# A minibinder against a Leptospira receiver domain

The target was a response regulator receiver domain-containing protein from Leptospira.

Target sequence: MVPNSIDQLIQEVESQATELSKDEKVYKIVMVDDIKSISSSMKRELTFVSRKLDNVKLSIVDIQDPEIAYEYLQKCKPDLLISDVKMPYLTGDKLVEAVKKLYPDLPVIVVTGFATKENILSVYKSDKNSIILSKPWEPERLVGAVNQMLGTNFQWND

Starting binder sequence: PPEIEIESGLEPLKDSDGKPWFFFFVKGVNLTKGHTLELYAFYQIIDDGSTVEEQRQRTLKKKNESVATLRELFENQ

Computed backbone of the complex, before any changes:
């Protein structure tokens, strides 16, 4: 189901979290990419590795609209933000900049189709401690970046 | 001037479908400011009339440009 409002999205996320065991450690990830096939691919890959560990899980919220993402992030602090740079209307670097003002310690991974000087500069202006992955990416590298930012030990094992 | 450390490397790899790529990383730390940036990039080796070595050199040039960009950004803090 695609939520029609940020309150619906929060409600959906909270109901899914209630289904998790209270003895599991859950890390919350928000992913933002306006291209659904990209966000779905990242979500599938991270969900796959999440299921391999018994006591550590990922709760993943994928959002295509960066304005909805910002509204969600104002109400719910995740453990990790994964964001594209080039998105219509609100670029990912502006999203990261705004979110880092709310949560200066929030880890951010940037995934971009173009590792250009402009994009590197834009990310650096927004977040002084970041990881940038190119598109396409290797799933093991995405998982490794998540492990580095969260201090986890998920394994891709491909 | 700030104390800067940059490590980079480039290596070939194969993806899960066996397709060949060049991969590079650039990892930088501005120790004075505590800033970090890590870049990981993948360039598929393709049949475009160039040799694998020519493609490696193009990828290496991009890696070196990224190193230079990161150094410039850290130095201009």
């Amino acid at each position: 189901m695609v939520p029609n409002s940020i309150d619906q999205l929060i409600q959906e996320v909270e109901s899914q979290a209630t289904e998790l065991s209270k003895d599991e450690k859950v890390y919350k990830i928000v992913m933002v990419d306006d291209i659904k096939s990209i966000s779905s691919s990242m979500k599938r890959e991270l969900t796959f590795v999440s299921r391999k560990l018994d006591n550590v899980k990922l709760s993943i919220v994928d959002i295509q609209d960066p304005e909805i993402a910002y509204e969600y992030l104002q109400k719910c602090k995740p453990d990790l933000l994964i964001s594209d740079v080039k998105m219509p209307y609100l670029t990912g670097d502006k999203l990261v900049e705004a979110v880092k003002k709310l949560y200066p310690d929030l880890p951010v991974i940037v995934v971009t189709g173009f590792a250009t000087k402009e994009n590197i500069l834009s990310v650096y202006k927004s977040d002084k401690n970041s990881i940038i992955l190119s598109k396409p990416w290797e799933p093991e590298r995405l998982v490794g970046a998540v492990n580095q930012m969260l201090g986890t030990n998920f394994q891709w094992n491909d | 001037p700030p104390e800067i450390e940059i490590e980079s490397g480039l290596e070939p790899l194969k993806d899960s479908d066996g397709k060949p790529w060049f991969f590079f990383f650039v990892k930088g730390v501005n120790l004075t400011k505590g800033h970090t940036l890590e870049l990981y990039a993948f360039y598929q080796i393709i049949d475009d009339g160039s040799t694998v070595e020519e493609q490696r050199q193009r990828t290496l040039k991009k890696k070196n440009e990224s190193v230079a960009t990161l150094r410039e950004l850290f130095e201009n803090q």

All structures and binding effects here were computed rather than measured.

## The edge strand and its surroundings

The first trial took the starting binder as its template and changed leucine 37 to isoleucine and glutamate 72 to histidine. Leu37, on the edge strand that paired with the target's sheet, had touched target Tyr124 and Ile132, while Glu72, on the helix, had formed a salt bridge with target Lys117. The predicted effect on binding was unfavorable. The variant could not be placed reliably, so the lost charge pair was only a possible cause.

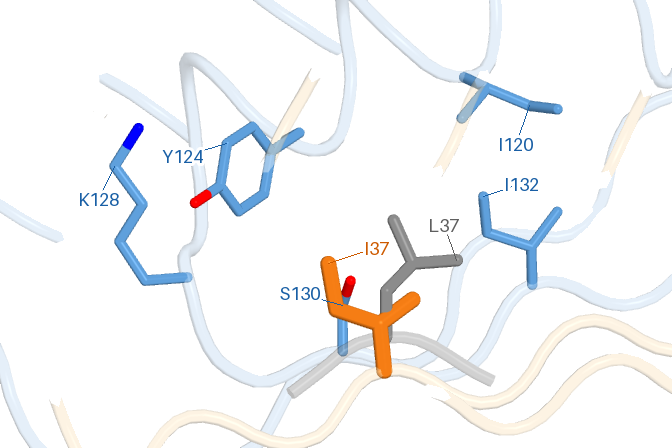
Leucine 37 to isoleucine, overlaid on the template's pose near target Tyr124 and Ile132, with the old side chain gray, the new one orange and target residues blue. Dashes in these pictures mark polar contacts in a single prediction; the description keeps to bonds found in a majority of the models.

Trial 2 changed histidine 35 to aspartate on the same strand, where the histidine had hydrogen-bonded to target Tyr124 and rested against it and Lys128. The change weakened predicted binding. No dependable complex emerged, though a small, charged carboxylate may have been a poor substitute for a ring lying against tyrosine.

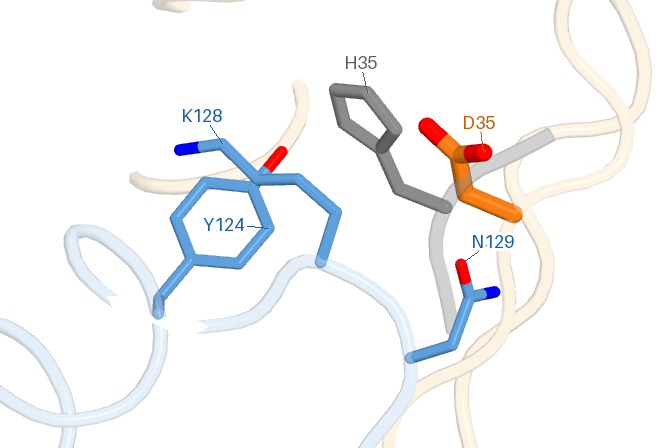
Histidine 35 to aspartate, overlaid on the template's pose beside target Tyr124, Lys128 and Asn129.

Trial 3 changed leucine 13 to tyrosine on the binder's first strand and phenylalanine 23 to arginine on its second. Leu13 had grazed target Glu138, and Phe23 had lain against target Arg141. Predicted affinity rose sharply, and the variant became the template. Arg23 formed a salt bridge with target Glu138, despite the nearby positive charge of Arg141, whereas Tyr13 made no lasting contact. The bridge was the likelier contributor, although neither change was tested alone.

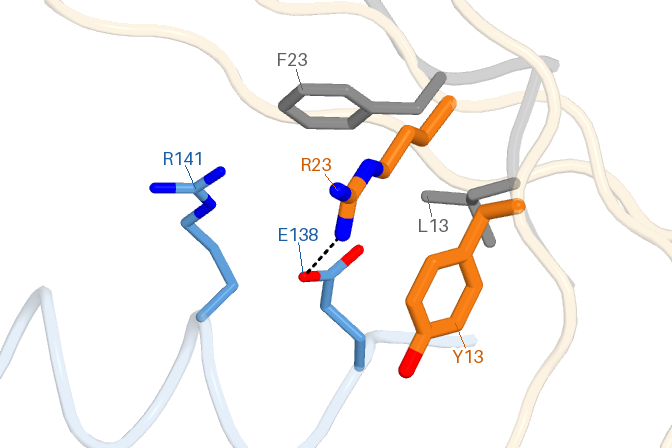
Phenylalanine 23 to arginine and leucine 13 to tyrosine, with target Glu138 and Arg141.

## The tail, the helix and the strand's far end

Trial 4 changed glutamine 77 to aspartate at the binder's C-terminus, which had leaned on target Tyr124. Put simply, the binder was predicted to stick more tightly, and Asp77 joined the template. It kept the packing and hydrogen-bonded to the tyrosine, probably helping because a carboxylate is a good acceptor for a phenolic hydroxyl.

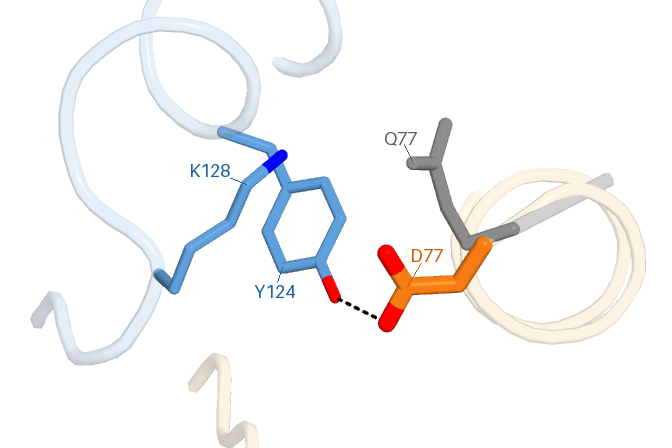
Glutamine 77 to aspartate, with target Tyr124 and Lys128.

Trial 5 combined leucine 39 to phenylalanine with threonine 69 to lysine. On the edge strand, Leu39 had touched target Ala115 and Ile132; on the helix, Thr69 had touched target Lys117 and Ile120. The result was modelled as a looser binder than the template. Phe39 kept the leucine's partners, but Lys69 held no stable contact. Suspicion therefore fell on the lysine, which gave up packing and put a positive charge near target Lys117.

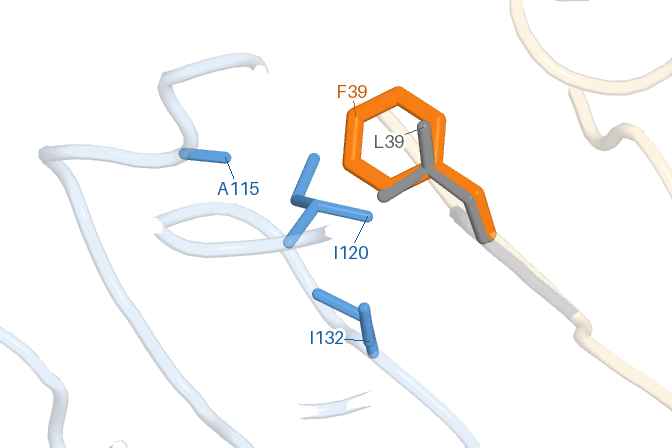
Leucine 39 to phenylalanine, with target Ala115, Ile120 and Ile132.

Trial 6 changed threonine 36 to serine and tyrosine 40 to leucine. Both residues had paired with the target's backbone; Thr36 had also hydrogen-bonded to target Asn129, and Tyr40 had covered target Ile131, Leu133 and Arg141. In the prediction, the variant seemed to bind far less strongly than the template. Backbone pairing survived and Ser36 retained the polar contacts, but Leu40 no longer reached target Ile131, suggesting that this patch needed the broad ring.

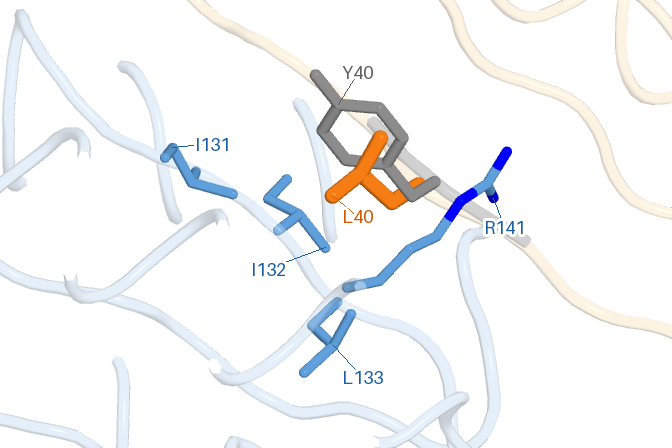
Tyrosine 40 to leucine, with target Ile131, Ile132, Leu133 and Arg141.

Trial 7 changed leucine 73 to phenylalanine, where the binder's helix had met target Leu121 and Tyr124. The computed effect was strongly unfavorable for binding. Phe73 kept both partners and reached target Lys117 and Ile120 as well, so the contacts alone did not explain the loss. The ring may have been too bulky for the helices to sit comfortably together.

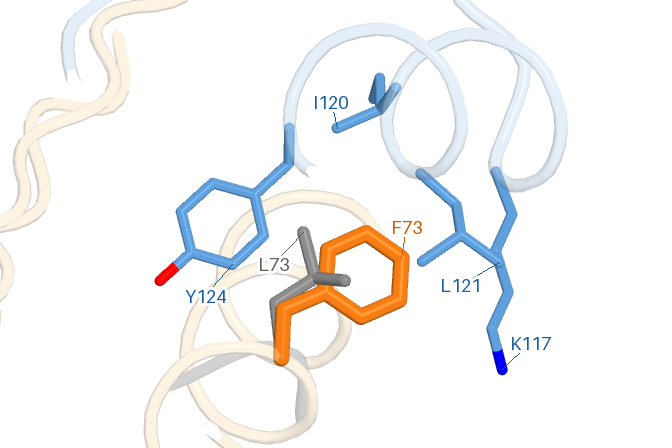
Leucine 73 to phenylalanine, with target Lys117, Ile120, Leu121 and Tyr124.

Trial 8 changed arginine 23 to lysine and phenylalanine 42 to tyrosine. Arg23 had paired with target Glu138, and Phe42, at the edge strand's far end, had lain against target Trp137 and Glu138. The pair left predicted binding essentially unchanged, and the template stood. Lys23 preserved the salt bridge, while Tyr42 added a hydrogen bond to target Glu138 and contact with Arg141. Both conservative changes were probably tolerated, unless their effects cancelled.

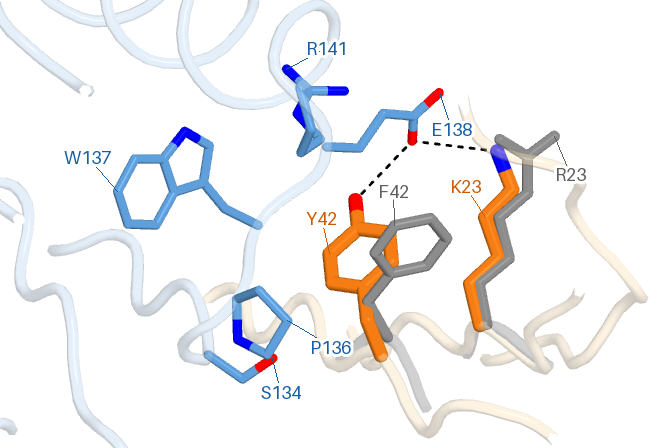
Phenylalanine 42 to tyrosine and arginine 23 to lysine, with target Trp137, Glu138 and Arg141.

In trial 9 the binder was modified through leucine 73 to alanine, shortening the side chain that had touched target Leu121 and Tyr124. Its predicted affinity rose, and Ala73 entered the template. The alanine touched only Tyr124, but binder Leu37 now reached that tyrosine too, Thr69 met target Leu121, and Asp77 formed a salt bridge with target Lys128. Taken with the phenylalanine result, this suggested that a small residue let its neighbours settle closer.

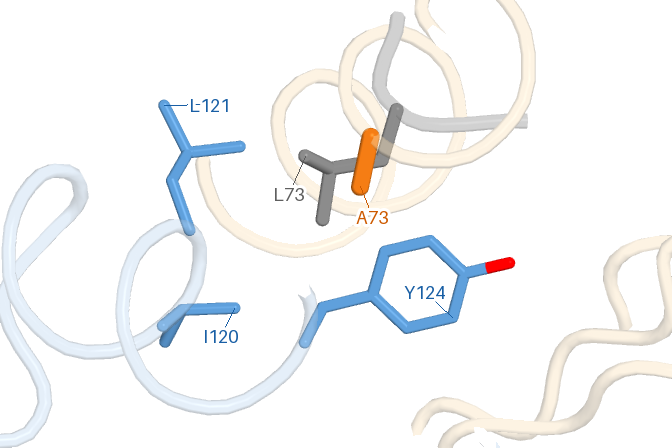
Leucine 73 to alanine, with target Ile120, Leu121 and Tyr124.

## Along the paired strands

Trial 10 changed leucine 39 to phenylalanine and phenylalanine 42 to methionine. Leu39 had by then touched only target Ile132; Phe42 had contacted target Trp137 and Glu138, with a backbone hydrogen bond to Ser134. In short, the binder was expected to hold on more tightly, and both changes were carried forward. Phe39 spread across target Ala115, Ile120, Ile132 and Ser134, while Met42 lost the hydrogen bond but added target Pro136. Better filling of the hydrophobic patch was plausible, though neither change was isolated. Phe39 had also appeared in the unsuccessful trial 5, but alongside binder Lys69 and Leu73.

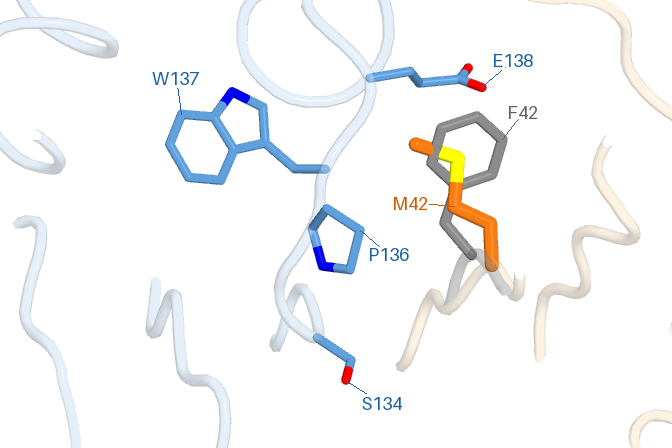
Phenylalanine 42 to methionine, with target Ser134, Pro136, Trp137 and Glu138.

Trial 11 evaluated threonine 36 to asparagine with phenylalanine 74 to leucine. Thr36 had hydrogen-bonded to target Lys128, Asn129 and Ser130, and Phe74, on the helix, had touched target Tyr124. The result was predicted to be about as tight a binder as the template, which was retained. Backbone pairing persisted and Leu74 still met the tyrosine. The bonds to target Asn129 disappeared, as did binder His35's contacts with Tyr124, so these appeared dispensable here.

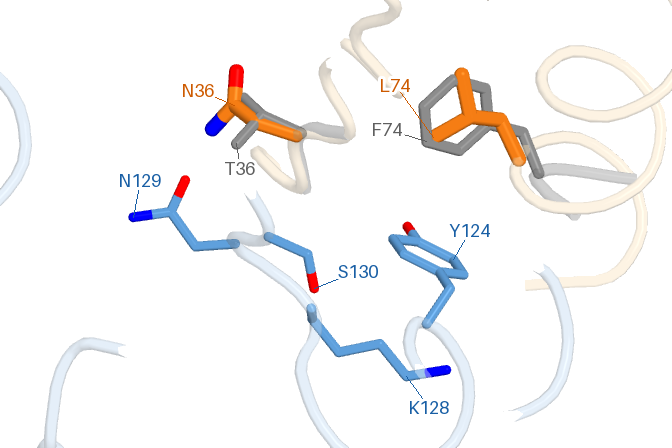
Threonine 36 to asparagine and phenylalanine 74 to leucine, with target Tyr124, Lys128, Asn129 and Ser130.

Trial 12 changed leucine 37 to tyrosine, replacing a side chain nestled among target Tyr124, Ser130 and Ile132. As modelled, the variant appeared to bind less strongly than the template. Tyr37 touched target Tyr124 and Lys128 but left Ser130 and Ile132, and binder His35 and Phe74 both lost Tyr124 while Leu70 gained it. The larger ring probably disrupted the cluster around that target tyrosine.

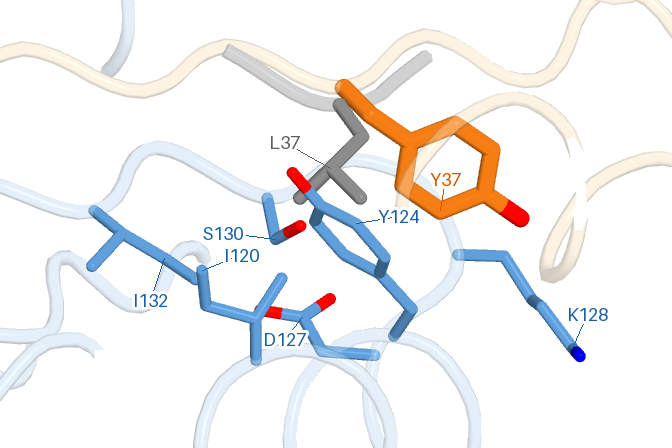
Leucine 37 to tyrosine, with target Tyr124, Lys128, Ser130 and Ile132.

Trial 13 changed methionine 42 to arginine, where the methionine had lain along target Pro136, Trp137 and Glu138. The predicted effect was roughly neutral, and Met42 stayed. Arg42 hydrogen-bonded to the backbone of target Pro136 and Trp137 and still rested against Trp137 and Glu138. Those bonds may have just repaid the lost proline packing and the cost of desolvating a charge.

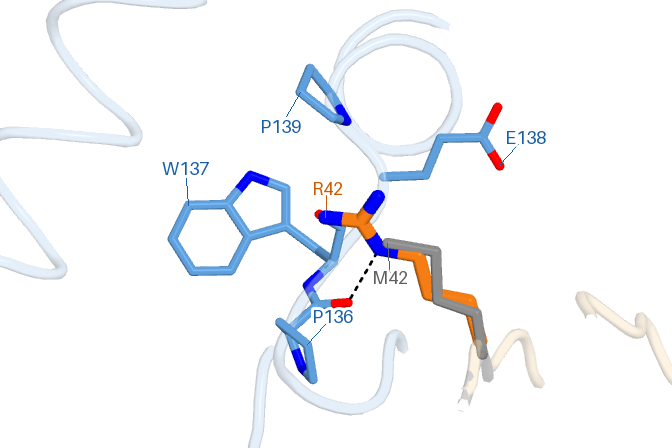
Methionine 42 to arginine, with target Pro136, Trp137, Glu138 and Pro139.

Trial 14 combined histidine 35 to tryptophan with methionine 42 to tyrosine. His35 had engaged target Tyr124 and Lys128, and Met42 the target loop from Pro136 to Glu138. Together the changes greatly weakened predicted binding, leaving no trustworthy arrangement to inspect. Because Tyr42 had seemed acceptable in trial 8, the bulky tryptophan was the likelier culprit, although the template had changed since then.

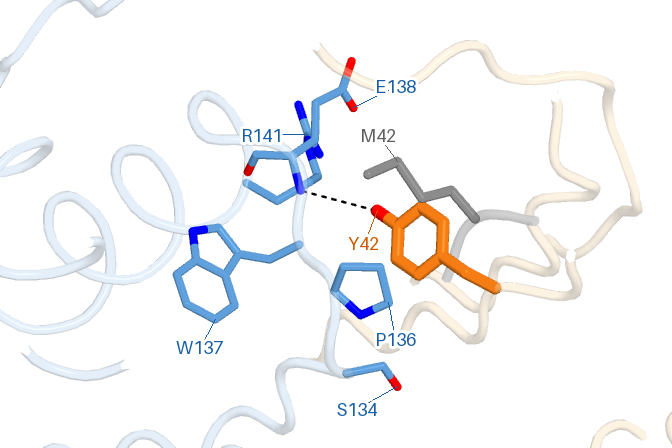
Methionine 42 to tyrosine, with target Pro136, Trp137, Glu138 and Arg141.

## The polar rim and the sheet surface

Trial 15 changed aspartate 77 to leucine. The aspartate had hydrogen-bonded to target Tyr124 and paired with the charge of Lys128. Computed affinity fell. Leu77 lay against target Leu121, Tyr124 and Lys125, but nonpolar contact at the chain's end apparently could not replace the polar interactions.

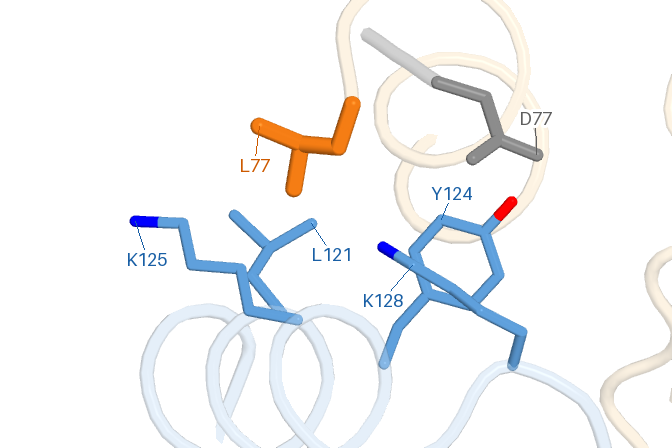
Aspartate 77 to leucine, with target Leu121, Tyr124, Lys125 and Lys128.

Trial 16 changed glutamate 72 to asparagine on the helix, where the glutamate had bridged to target Lys117 and touched Leu121. Put simply, the binder was predicted to stick less tightly. Shorter and uncharged, Asn72 only brushed those residues, suggesting that the position needed reach, negative charge or both.

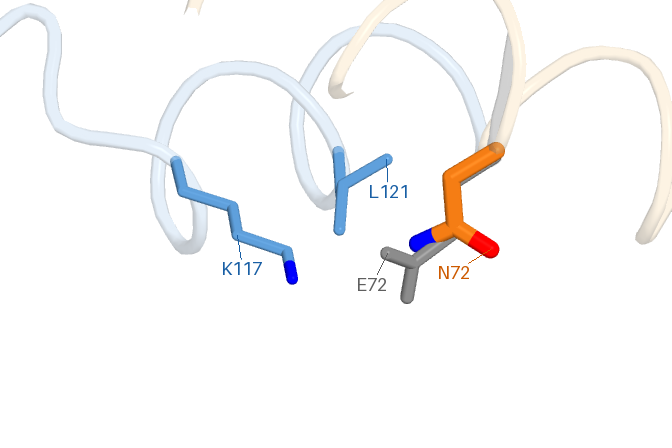
Glutamate 72 to asparagine, with target Lys117 and Leu121.

Trial 17 paired lysine 33 to threonine with methionine 42 to arginine. Lys33, in a binder loop, had made no persistent contact, while Met42 had touched target Pro136, Trp137 and Glu138. The variant was computed to be about as tight a binder as the template and was not adopted. Thr33 likewise found no regular partner, and Arg42 again bonded to the target's backbone. Given trial 13, position 33 probably mattered little.

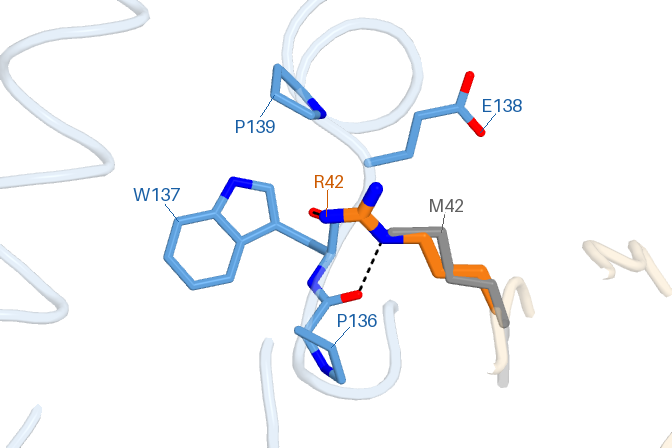
Methionine 42 to arginine, beside target Pro136 through Pro139.

Trial 18 changed threonine 36 to tyrosine and tyrosine 40 to aspartate. Besides their strand pairing, Thr36 had bonded to target Asn129, and Tyr40 had covered target Ile131, Leu133 and Arg141. The modelled variant seemed to bind less strongly than the template. Tyr36 reached target Ile131, while Asp40 lost that contact and formed a salt bridge with Arg141; binder Glu38 also lost its hydrogen bond to target Gln148. As in trial 6, removing the ring at position 40 was a plausible but unisolated cause.

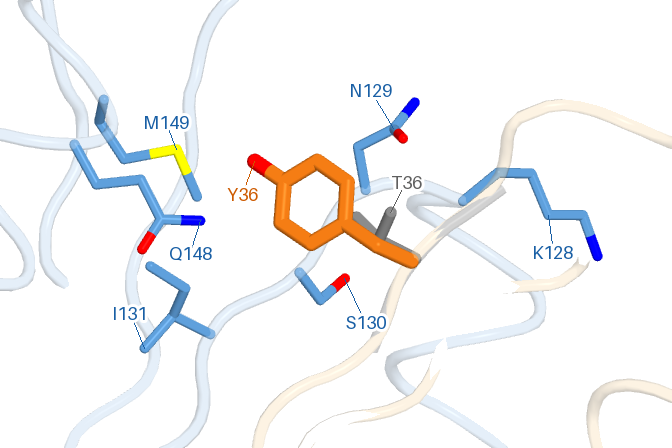
Threonine 36 to tyrosine, with target Asn129, Ile131 and Gln148.

Trial 19 combined threonine 36 to tyrosine with aspartate 77 to arginine. Thr36 had bonded along target Lys128 to Ser130, and Asp77 had held target Tyr124 and Lys128. The predicted effect was strongly unfavorable. Tyr36 kept the backbone pairing and rested on target Asn129 and Ser130. Arg77 lost the hydrogen bond to target Tyr124 and set a positive charge beside Lys128, a reversal that probably did much of the damage, though Tyr36 may have contributed.

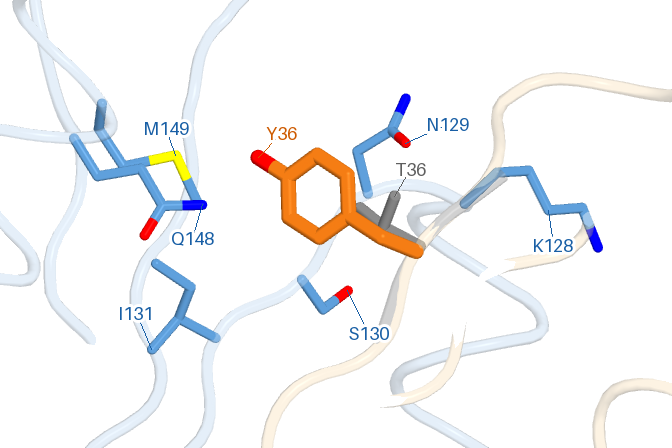
Threonine 36 to tyrosine, with target Lys128, Asn129 and Ser130.

## The interface as a whole

The best design came from trial 10 and was predicted to bind far better than the start. It carried leucine 13 to tyrosine, phenylalanine 23 to arginine, leucine 39 to phenylalanine, phenylalanine 42 to methionine, leucine 73 to alanine and glutamine 77 to aspartate.

Final binder sequence: PPEIEIESGLEPYKDSDGKPWFRFFVKGVNLTKGHTLEFYAMYQIIDDGSTVEEQRQRTLKKKNESVATLREAFEND

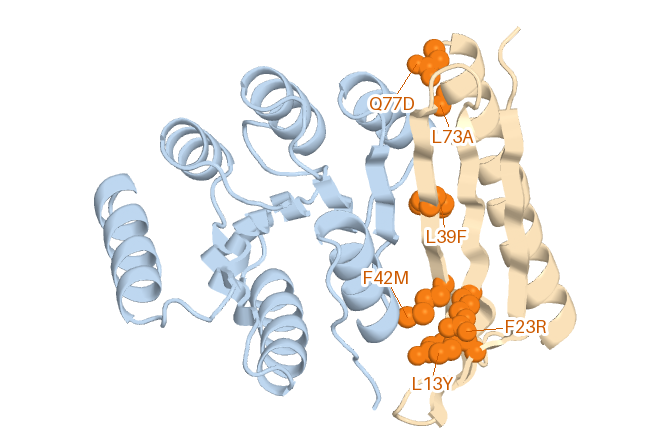
The final complex, with the target pale blue, the binder pale orange and the side chains that differ from the start as orange spheres.

The predictions favored a binder that extended the target's sheet, pairing the backbone of residues 36, 38 and 40 with target Lys128 through Ser134. Along that strand they favored histidine at 35 and leucine at 37 against target Tyr124 and, on the evidence of paired changes, phenylalanine at 39 over target Ile120 and Ile132 and tyrosine at 40 over Ile131 and Leu133. Position 42 accepted several long or aromatic side chains.

Around this core they favored a small residue at binder position 73, threonine at 69, and complementary charges: positive at 23 for target Glu138, and negative at 72 and 77 for target Lys117 and Lys128. They disfavored extra bulk at 37, 73 and probably 35, aspartate at 35, loss of the ring at 40, and positive charges facing the target's lysines.